Engineer: The binder covers a surface where a helical face meets several strands and their loops. The target is an Arm DNA-binding domain-containing protein from Bacteroidales, possibly just one domain of it.

Target sequence: MATIKVKFRASSVEMKEGSLYYQVIHNRLARQVHTGYKLFPSEWDAGISEIVMDSGTEGGRRNYLLSVKTALAENLSRLRSIIAQQGCF

Starting nanobody, numbered sequentially along its chain: QVQLQESGGGLVQPGGSLRLSCAASGRVLSSNNASWFRQAPGKEREFVAVALARSGKTFYADSVQGRFTVSRDDAKNTVYLQMNSLKPEDTAVYYCAILAIRDVPDIRQYWGQGTQVTVSS

Predicted complex (target, then binder):
């Protein structure tokens, strides 16, 4: 069974955006697929692996975070559908 | 194997327009999200726009909202970026990217070689 997780790697430079990537695990092999999306650490909740937007997130930054969140959800939904077709049936 | 080729870049005056194209080899666009990123000299690559395959929604970076439009033509396996009201700050190499999900072990982010857009008076 394959799994896909969304992971965040913070920048070593303080106050700089970190990178989002997918971790794909299949047959105990892990691969990282970089998305090109960047977040500040405050925009990522590592405990639940989700993007967070608080009341202070406004304007274009909110639109960007929504776009990333929506794109990730669509990709995960599609992957789950493929897994259901291949591995469970 | 997916190959992406951007085209349509060039030199344009401020206020001008360009239309970028990203042609994908293989039939990967119709079920995969397509994105545009850009990288200016001395800066990191940054998000510009995304066209979602399933929902049809489009999203834009704040700096280009209202000026750029991303679209896709699945029959031609091509994604477009219409850039209007160009500013010198839009000068960059523009890359398209497609996250291809074909089966469980075959999930990959593909990037094109990029196309240069230069906005100068």
């Amino acid at each position: 069974m394959a799994t896909i997780k969304v992971k965040f790697r913070a920048s070593s430079v303080e106050m700089k955006e970190g990178s989002l990537y997918y971790q794909v695990i299949h047959n105990r092999l892990a691969r990282q697929v970089h998305t090109g999306y960047k977040l500040f650490p405050s925009e990522w909740d590592a405990g639940i692996s989700e993007i967070v937007m608080d009341s202070g997130t406004e304007g274009g930054r909110r639109n960007y975070l929504l776009s990333v969140k929506t794109a990730l959800a669509e990709n995960l939904s599609r992957l789950r559908s493929i897994i259901a077709q291949q591995g469970c049936f | 194997q997916v190959q992406l080729q951007e085209s349509g870049g060039g030199l344009v005056q401020p206020g001008g327009s360009l239309r970028l194209s990203c042609a994908a080899s293989g039939r990967v666009l119709s079920s995969n999200n397509a994105s545009w990123f850009r990288q200016a000299p001395g800066k990191e690559r940054e998000f510009v726009a995304v066209a979602l395959a399933r929902s049809g929604k489009t999203f834009y970076a704040d700096s280009v909202q209202g000026r750029f439009t991303v679209s896709r033509d699945d029959a031609k396996n091509t994604v477009y970026l219409q850039m209007n009201s160009l500013k010198p700050e839009d000068t960059a190499v523009y890359y398209c990217a497609i996250l291809a999900i074909r089966d469980v072990p075959d999930i990959r982010q593909y990037w094109g070689q990029g196309t240069q857009v230069t906005v100068s008076s």

Analyst: CDR1 and CDR2 lie mainly against the helical face, CDR3 reaches between helix and strands, and the framework adds contacts of its own. Every structure and binding change here is computed, with no measurement to confirm it. Each variant is compared with the baseline, the best design so far.

Engineer: The binder's Ser35, in CDR1, only grazes Tyr37 on a target strand. Is S35D a gain or a loss?

Analyst: A predicted gain, and it becomes the baseline. Asp35 hydrogen-bonds to that tyrosine, probably because its carboxylate reaches further and is a good acceptor.

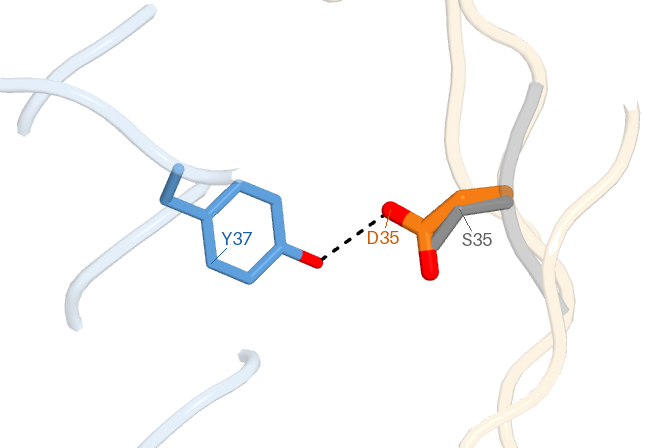
S35D beside target Tyr37, with the old side chain gray, the new one orange and target residues blue. Each close-up shows one of several predicted models, with close polar atoms joined by dashes; only those that persist from model to model count as bonds in the text.

Engineer: In CDR2, Arg54 hydrogen-bonds to the target's Glu74 and Ser77. In CDR3, Val104 rests against target Ala2, His26 and Ile83. Could R54L with V104I boost binding?

Analyst: No, predicted binding stays about level, so the baseline stands. Leu54 trades the Ser77 bond for packing on target Arg78, and Ile104 keeps only Ile83. Opposing effects could be cancelling.

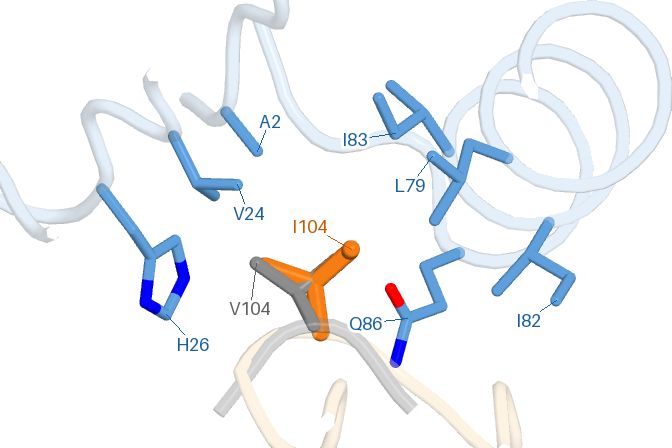
V104I among target residues including Ala2, His26 and Ile83.

Engineer: The binder's Asp35 bonds to target Tyr37, Arg54 to Glu74 and Ser77, and CDR3's Gln109 to the Thr35 backbone. Which way does affinity move with D35S, R54G and Q109R?

Analyst: Sharply downward in the prediction, with no reliable binding arrangement. Undoing the helpful aspartate may contribute, but the three replacements cannot be separated.

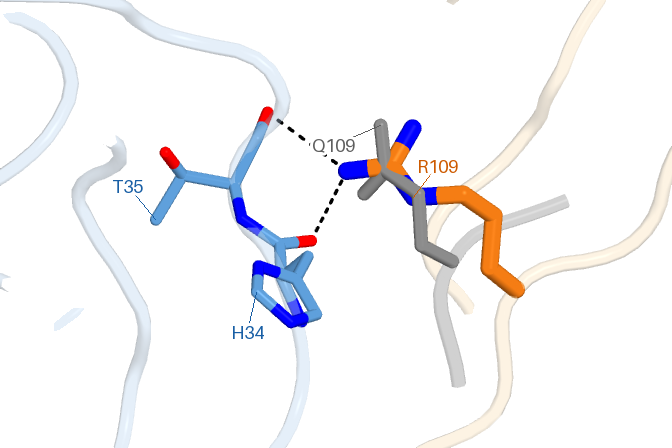
Q109R near target His34 and Thr35.

Engineer: CDR1's Ser31 bonds through its backbone to Arg78 on the target helix. Rate S31D.

Analyst: Neutral in the prediction, and it is not kept. The backbone bond persists but no salt bridge forms, perhaps because aspartate is too short.

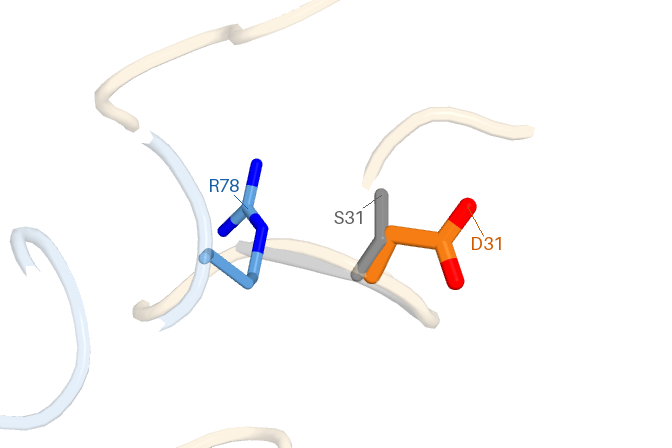
S31D beside target Arg78.

Engineer: The binder's Ser31 has that same bond, CDR3's Asp103 skims target Ile82 and Gln86, and Gln109 bonds to the target's Thr35 backbone. Do S31E, D103N and Q109L improve or worsen binding?

Analyst: They improve it in the model, and all three enter the baseline. The longer Glu31 forms a salt bridge with target Arg78, Leu109 packs against target His34, and Asn103 stays peripheral. Either new contact could help, though neither is isolated here.

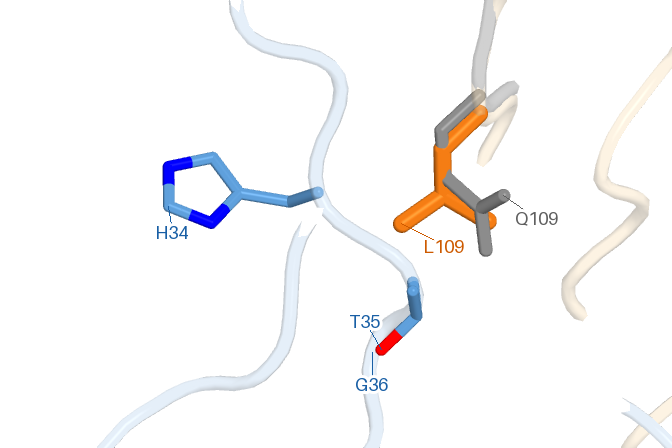
Q109L beside target His34, Thr35 and Gly36.

Engineer: The binder's Asn103 hardly meets target Ile82 and Gln86. Is N103T a gain or a loss?

Analyst: A wash, as computed, so asparagine stays. Threonine makes equally little contact, suggesting that little depends on this side chain.

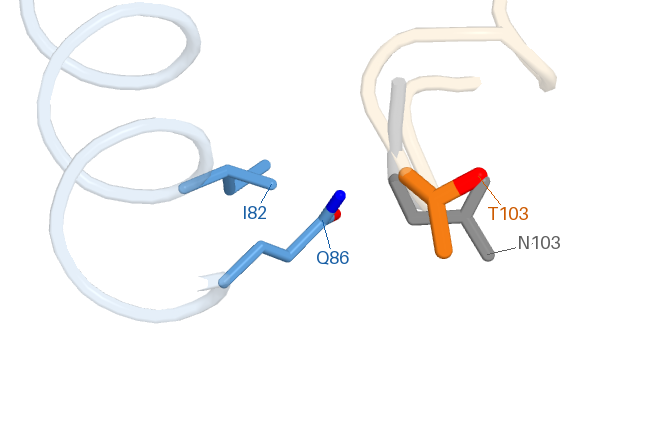
N103T near target Ile82 and Gln86.

Engineer: In CDR1, Val28 has no lasting contact, Glu31 pairs with target Arg78, and Asp35 bonds to and packs on target Tyr37. Could V28T, E31T and D35S boost binding?

Analyst: No, they are expected to reduce it. Thr28 remains uninvolved, Thr31 offers a hydrogen bond in place of the salt bridge, and Ser35 scarcely reaches the tyrosine. Losing the two carboxylates is a plausible cause.

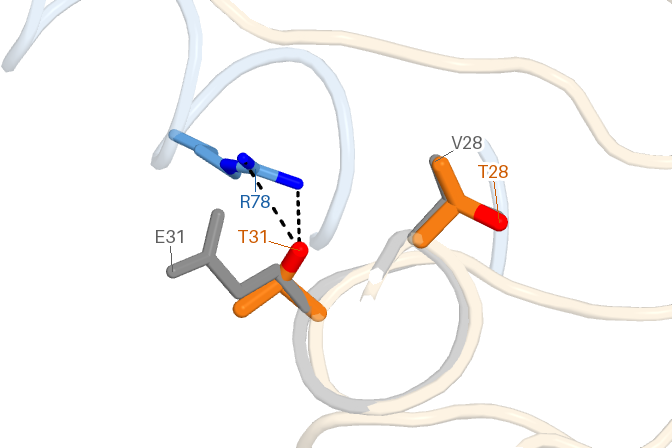
E31T and V28T, shown with target Arg78.

Engineer: CDR3's Ile101 packs against the target's Asn75, Arg78 and Leu79, with a backbone bond to Arg78. Leu109 rests on target His34. Where does affinity go with I101W and L109T?

Analyst: Downward, as modelled. Trp101 lies against target Ile82 and Gln86 instead, perhaps too bulky for the original spot. Thr109 exchanges packing for a bond to the His34 backbone. Either could be responsible.

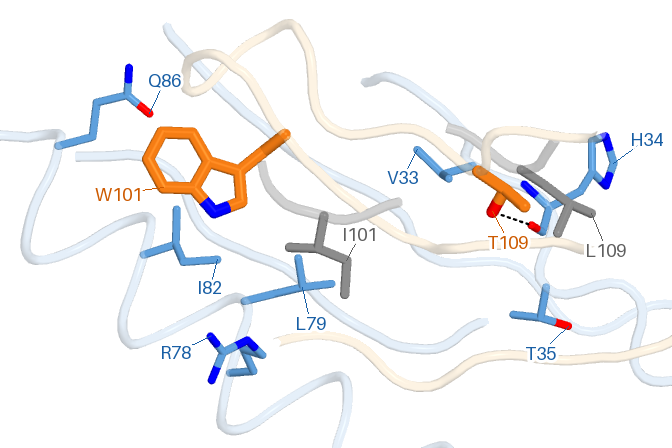
I101W and L109T with target residues including His34, Arg78, Ile82 and Gln86.

Engineer: Rate L109I alone, again replacing the leucine that lies on target His34.

Analyst: Harmful, the prediction says. Isoleucine only brushes target Val33, His34 and Thr35. It is just as hydrophobic, so branching nearer the backbone probably spoils the fit.

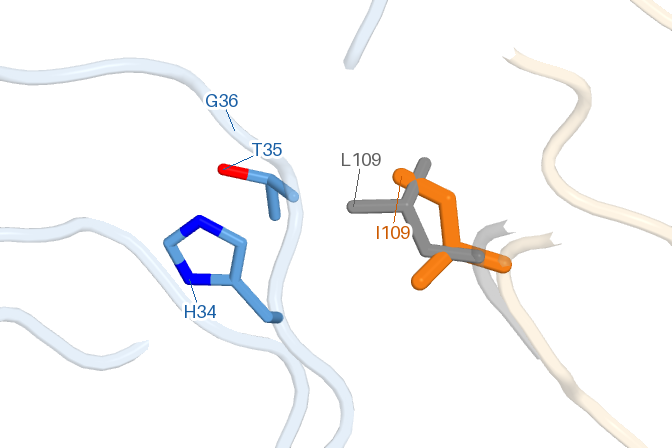
L109I beside target His34, Thr35 and Gly36.

Engineer: The binder's Val104 now touches target Ala2 and Ile83. Does V104I alone improve or worsen binding?

Analyst: It improves predicted binding and joins the baseline. Ile104 packs on target His26 and Ile83, and its backbone bonds to Gln86. The extra carbon may fill the space better. Earlier, R54L or the different baseline may have hidden this benefit.

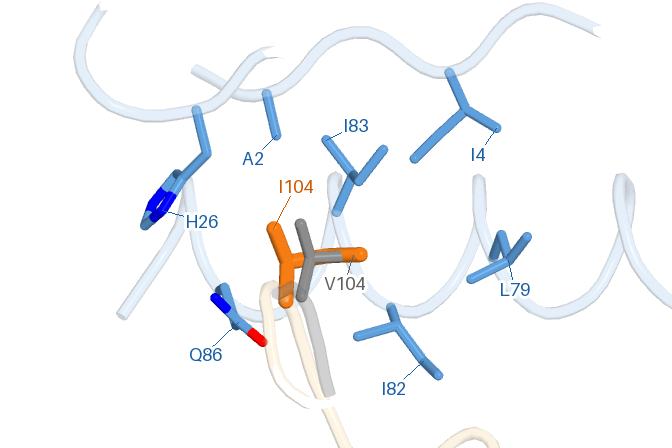
V104I among target residues including His26, Ile83 and Gln86.

Engineer: The binder's Ile101 sits against target Asn75, Arg78 and Leu79. Is I101D a gain or a loss?

Analyst: A large predicted loss. Asp101 gains a salt bridge with Arg78 and touches target Ile82, but gives up the original packing and backbone bond. The charge pair apparently cannot repay that, and shielding a carboxylate from water is costly.

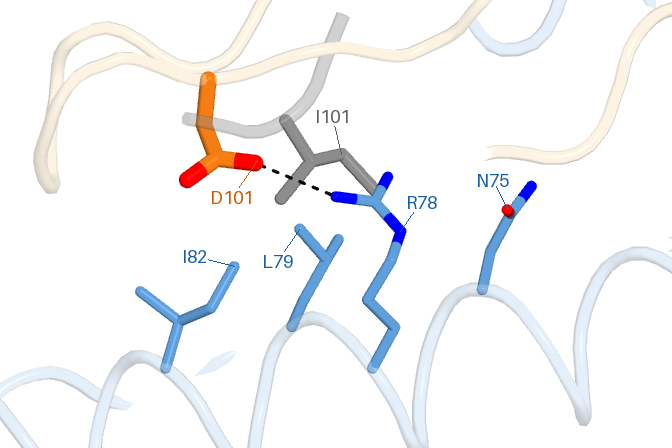
I101D near target Asn75, Arg78, Leu79 and Ile82.

Engineer: CDR2's Ser55 hydrogen-bonds to target Glu74. CDR3's Ile107 packs on target Val33 and Leu79, and its backbone bonds to target Arg31. Could S55E with I107V boost binding?

Analyst: No, modelled binding weakens. Glu55 makes no lasting contact, possibly repelled by Glu74. Val107 retains the packing partners but loses the backbone bond, so both replacements are suspects.

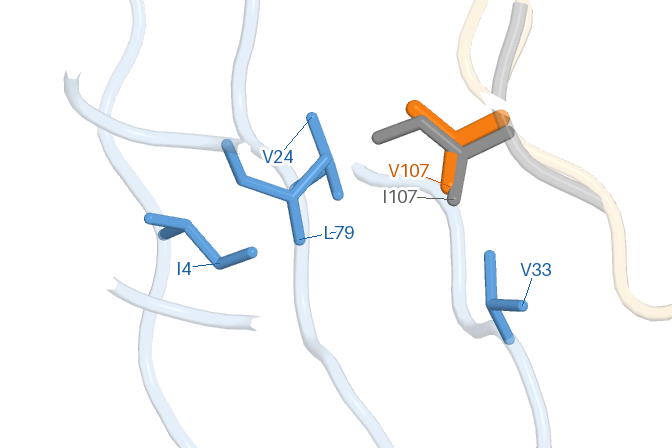
I107V near target Ile4, Val24, Val33 and Leu79.

Engineer: The binder's Asp35 engages target Tyr37, while CDR2's Leu52 lies on Thr70, Ala71 and Glu74 of the target helix. Which way does affinity move with D35I and L52N?

Analyst: Steeply downward in the prediction, and the binder finds no convincing position. Isoleucine cannot make the side-chain hydrogen bond and asparagine is a polar substitute for leucine, but their shares are unknown.

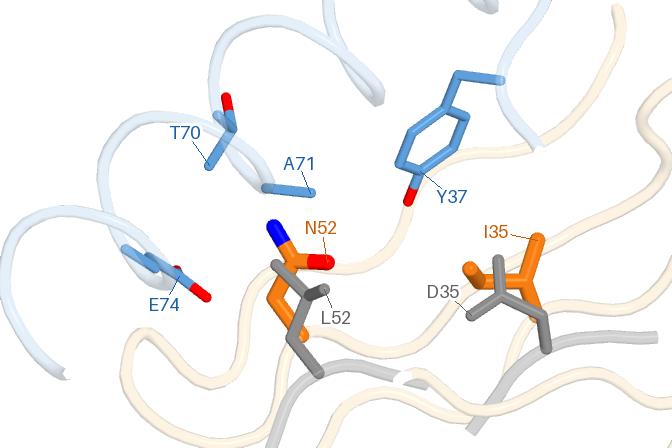
L52N and D35I with target Tyr37, Thr70, Ala71 and Glu74.

Engineer: The binder's Leu109 still packs on target His34. Rate L109T by itself.

Analyst: It is expected to be very harmful. Threonine bonds to the His34 backbone but loses the packing. Like isoleucine, it branches close to the backbone, which suggests that leucine's shape and reach matter more than a hydrogen bond here.

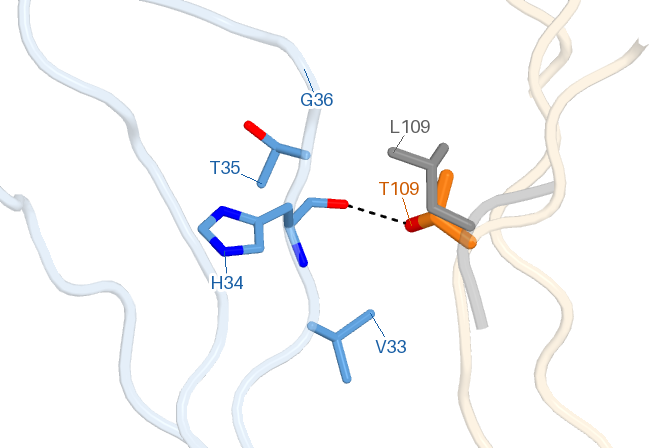
L109T beside target Val33, His34, Thr35 and Gly36.

Engineer: In CDR3, Ile101 contacts target Asn75, Arg78 and Leu79, while Arg108 grazes target Val33. Does I101D with R108Q improve or worsen binding?

Analyst: It worsens predicted binding. Asp101 now only brushes target Arg78 and Ile82, and Gln108 remains marginal. Lost isoleucine packing is the likely cause. The drop is milder than with I101D alone, which the contacts do not clearly explain.

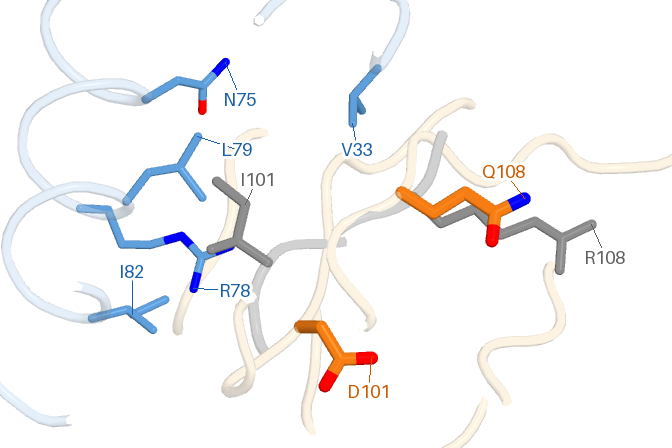
I101D and R108Q with target residues including Val33, Arg78 and Ile82.

Engineer: The binder's Asp35 both bonds to and packs on target Tyr37. Is D35L a gain or a loss?

Analyst: A large predicted loss, with no dependable placement on the target. Leucine resembles aspartate in outline but lacks its oxygens, so the polar interaction probably matters most.

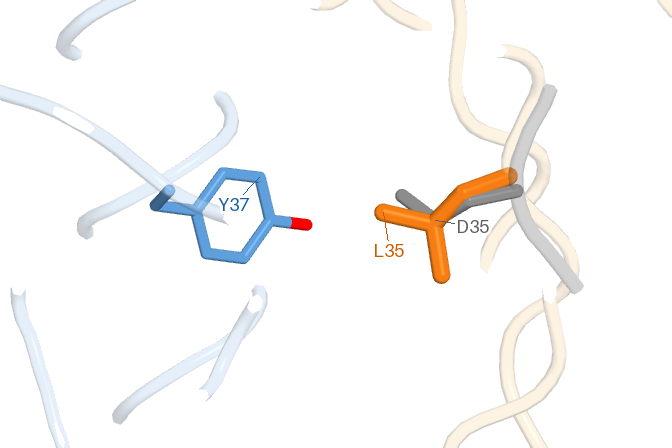
D35L beside target Tyr37.

Engineer: CDR3's Leu99 packs against Tyr22 on a target strand. Could L99W boost binding?

Analyst: No, it is predicted to reduce binding greatly. Trp99 adds contacts with target Val33, His34 and Thr35, but the binder loses Leu109's packing on His34 and Ile101's backbone bond to Arg78. The large ring seems to displace useful neighbours.

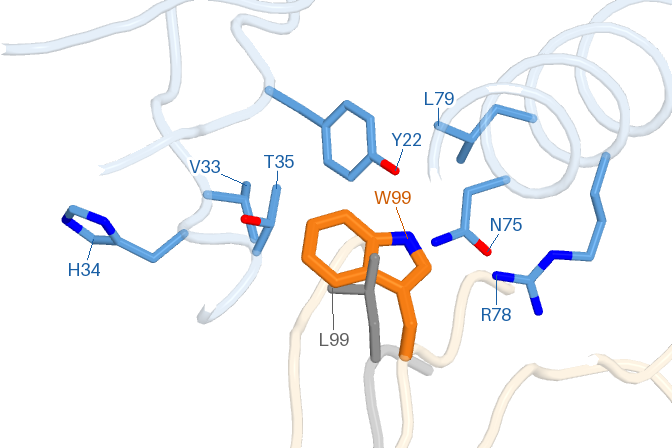
L99W among target residues including Tyr22, Val33, His34 and Thr35.

Engineer: The binder's Ile101 has that backbone bond, plus packing on target Asn75, Arg78 and Leu79. Where does affinity go with I101L?

Analyst: Far downward, as modelled. Leucine shifts to target Leu79, Ile82 and Ile83 and loses the bond, while Leu109 leaves target His34. This site appears to need isoleucine's shape as well as its hydrophobicity.

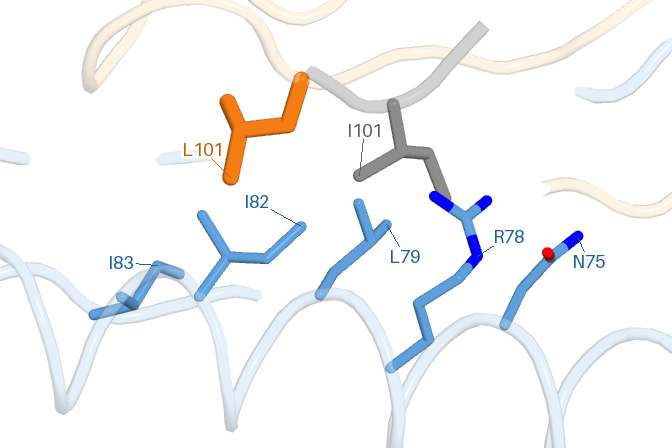
I101L near target Asn75, Arg78, Leu79, Ile82 and Ile83.

Engineer: In CDR3, Ala100 has no persistent target contact and Arg108 just skims target Val33. Rate A100V with R108N.

Analyst: Beneficial, as computed, and both are kept. Asn108 hydrogen-bonds to target Arg31 and removes a positive charge that sat near it in the starting design. Val100 makes no steady contact, though it might support the loop, so the credit stays with the pair.

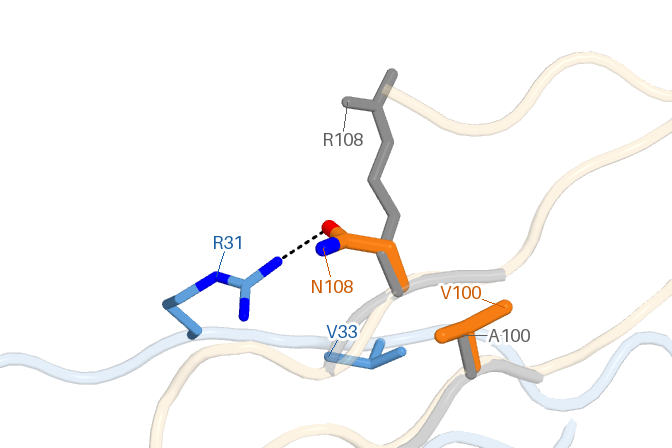
R108N and A100V with target Arg31 and Val33.

Engineer: Which design is best overall?

Analyst: That last variant, carrying S31E, S35D, A100V, D103N, V104I, R108N and Q109L. It is predicted to bind far better than the start, with a confidently modelled interface.

Final sequence: QVQLQESGGGLVQPGGSLRLSCAASGRVLSENNADWFRQAPGKEREFVAVALARSGKTFYADSVQGRFTVSRDDAKNTVYLQMNSLKPEDTAVYYCAILVIRNIPDINLYWGQGTQVTVSS

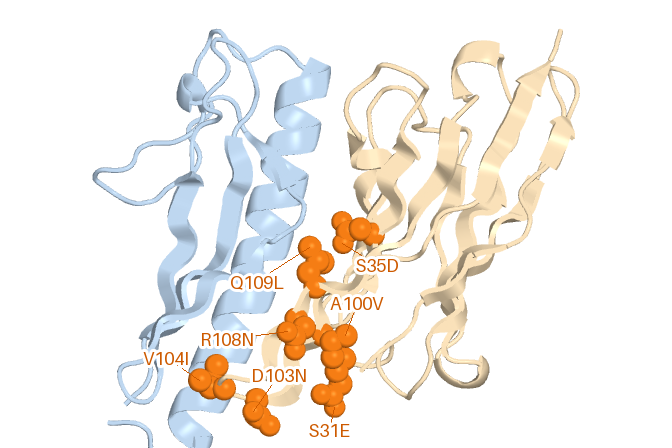
The final complex, with the target pale blue, the binder pale orange and side chains that differ from the start as orange spheres.

Engineer: What does this target want from a binder?

Analyst: The predictions favor well-placed polar groups around a closely fitted hydrophobic CDR3. In CDR1, they favor Asp35 facing target Tyr37 and, less certainly, Glu31 reaching target Arg78. In CDR3, they favor Leu99 against target Tyr22, Ile101 against the helix at Asn75, Arg78 and Leu79, Ile104 against His26 and Ile83, and Leu109 on His34. Neutral Asn108 appears to suit the target's Arg31, while binder position 103 looks tolerant.

The binder's Leu52, Ser55 and Ile107 are worth retaining, although they change only alongside other replacements. Its framework residues Phe37, Glu44 and Phe47 also contact the target, but go untested.

The predictions argue against hydrophobic replacements at binder position 35, tryptophan at 99, and trading packing for a polar contact at 101 or 109. Even swapping leucine and isoleucine is unfavorable at those last two positions, so each needs the side chain whose shape fits.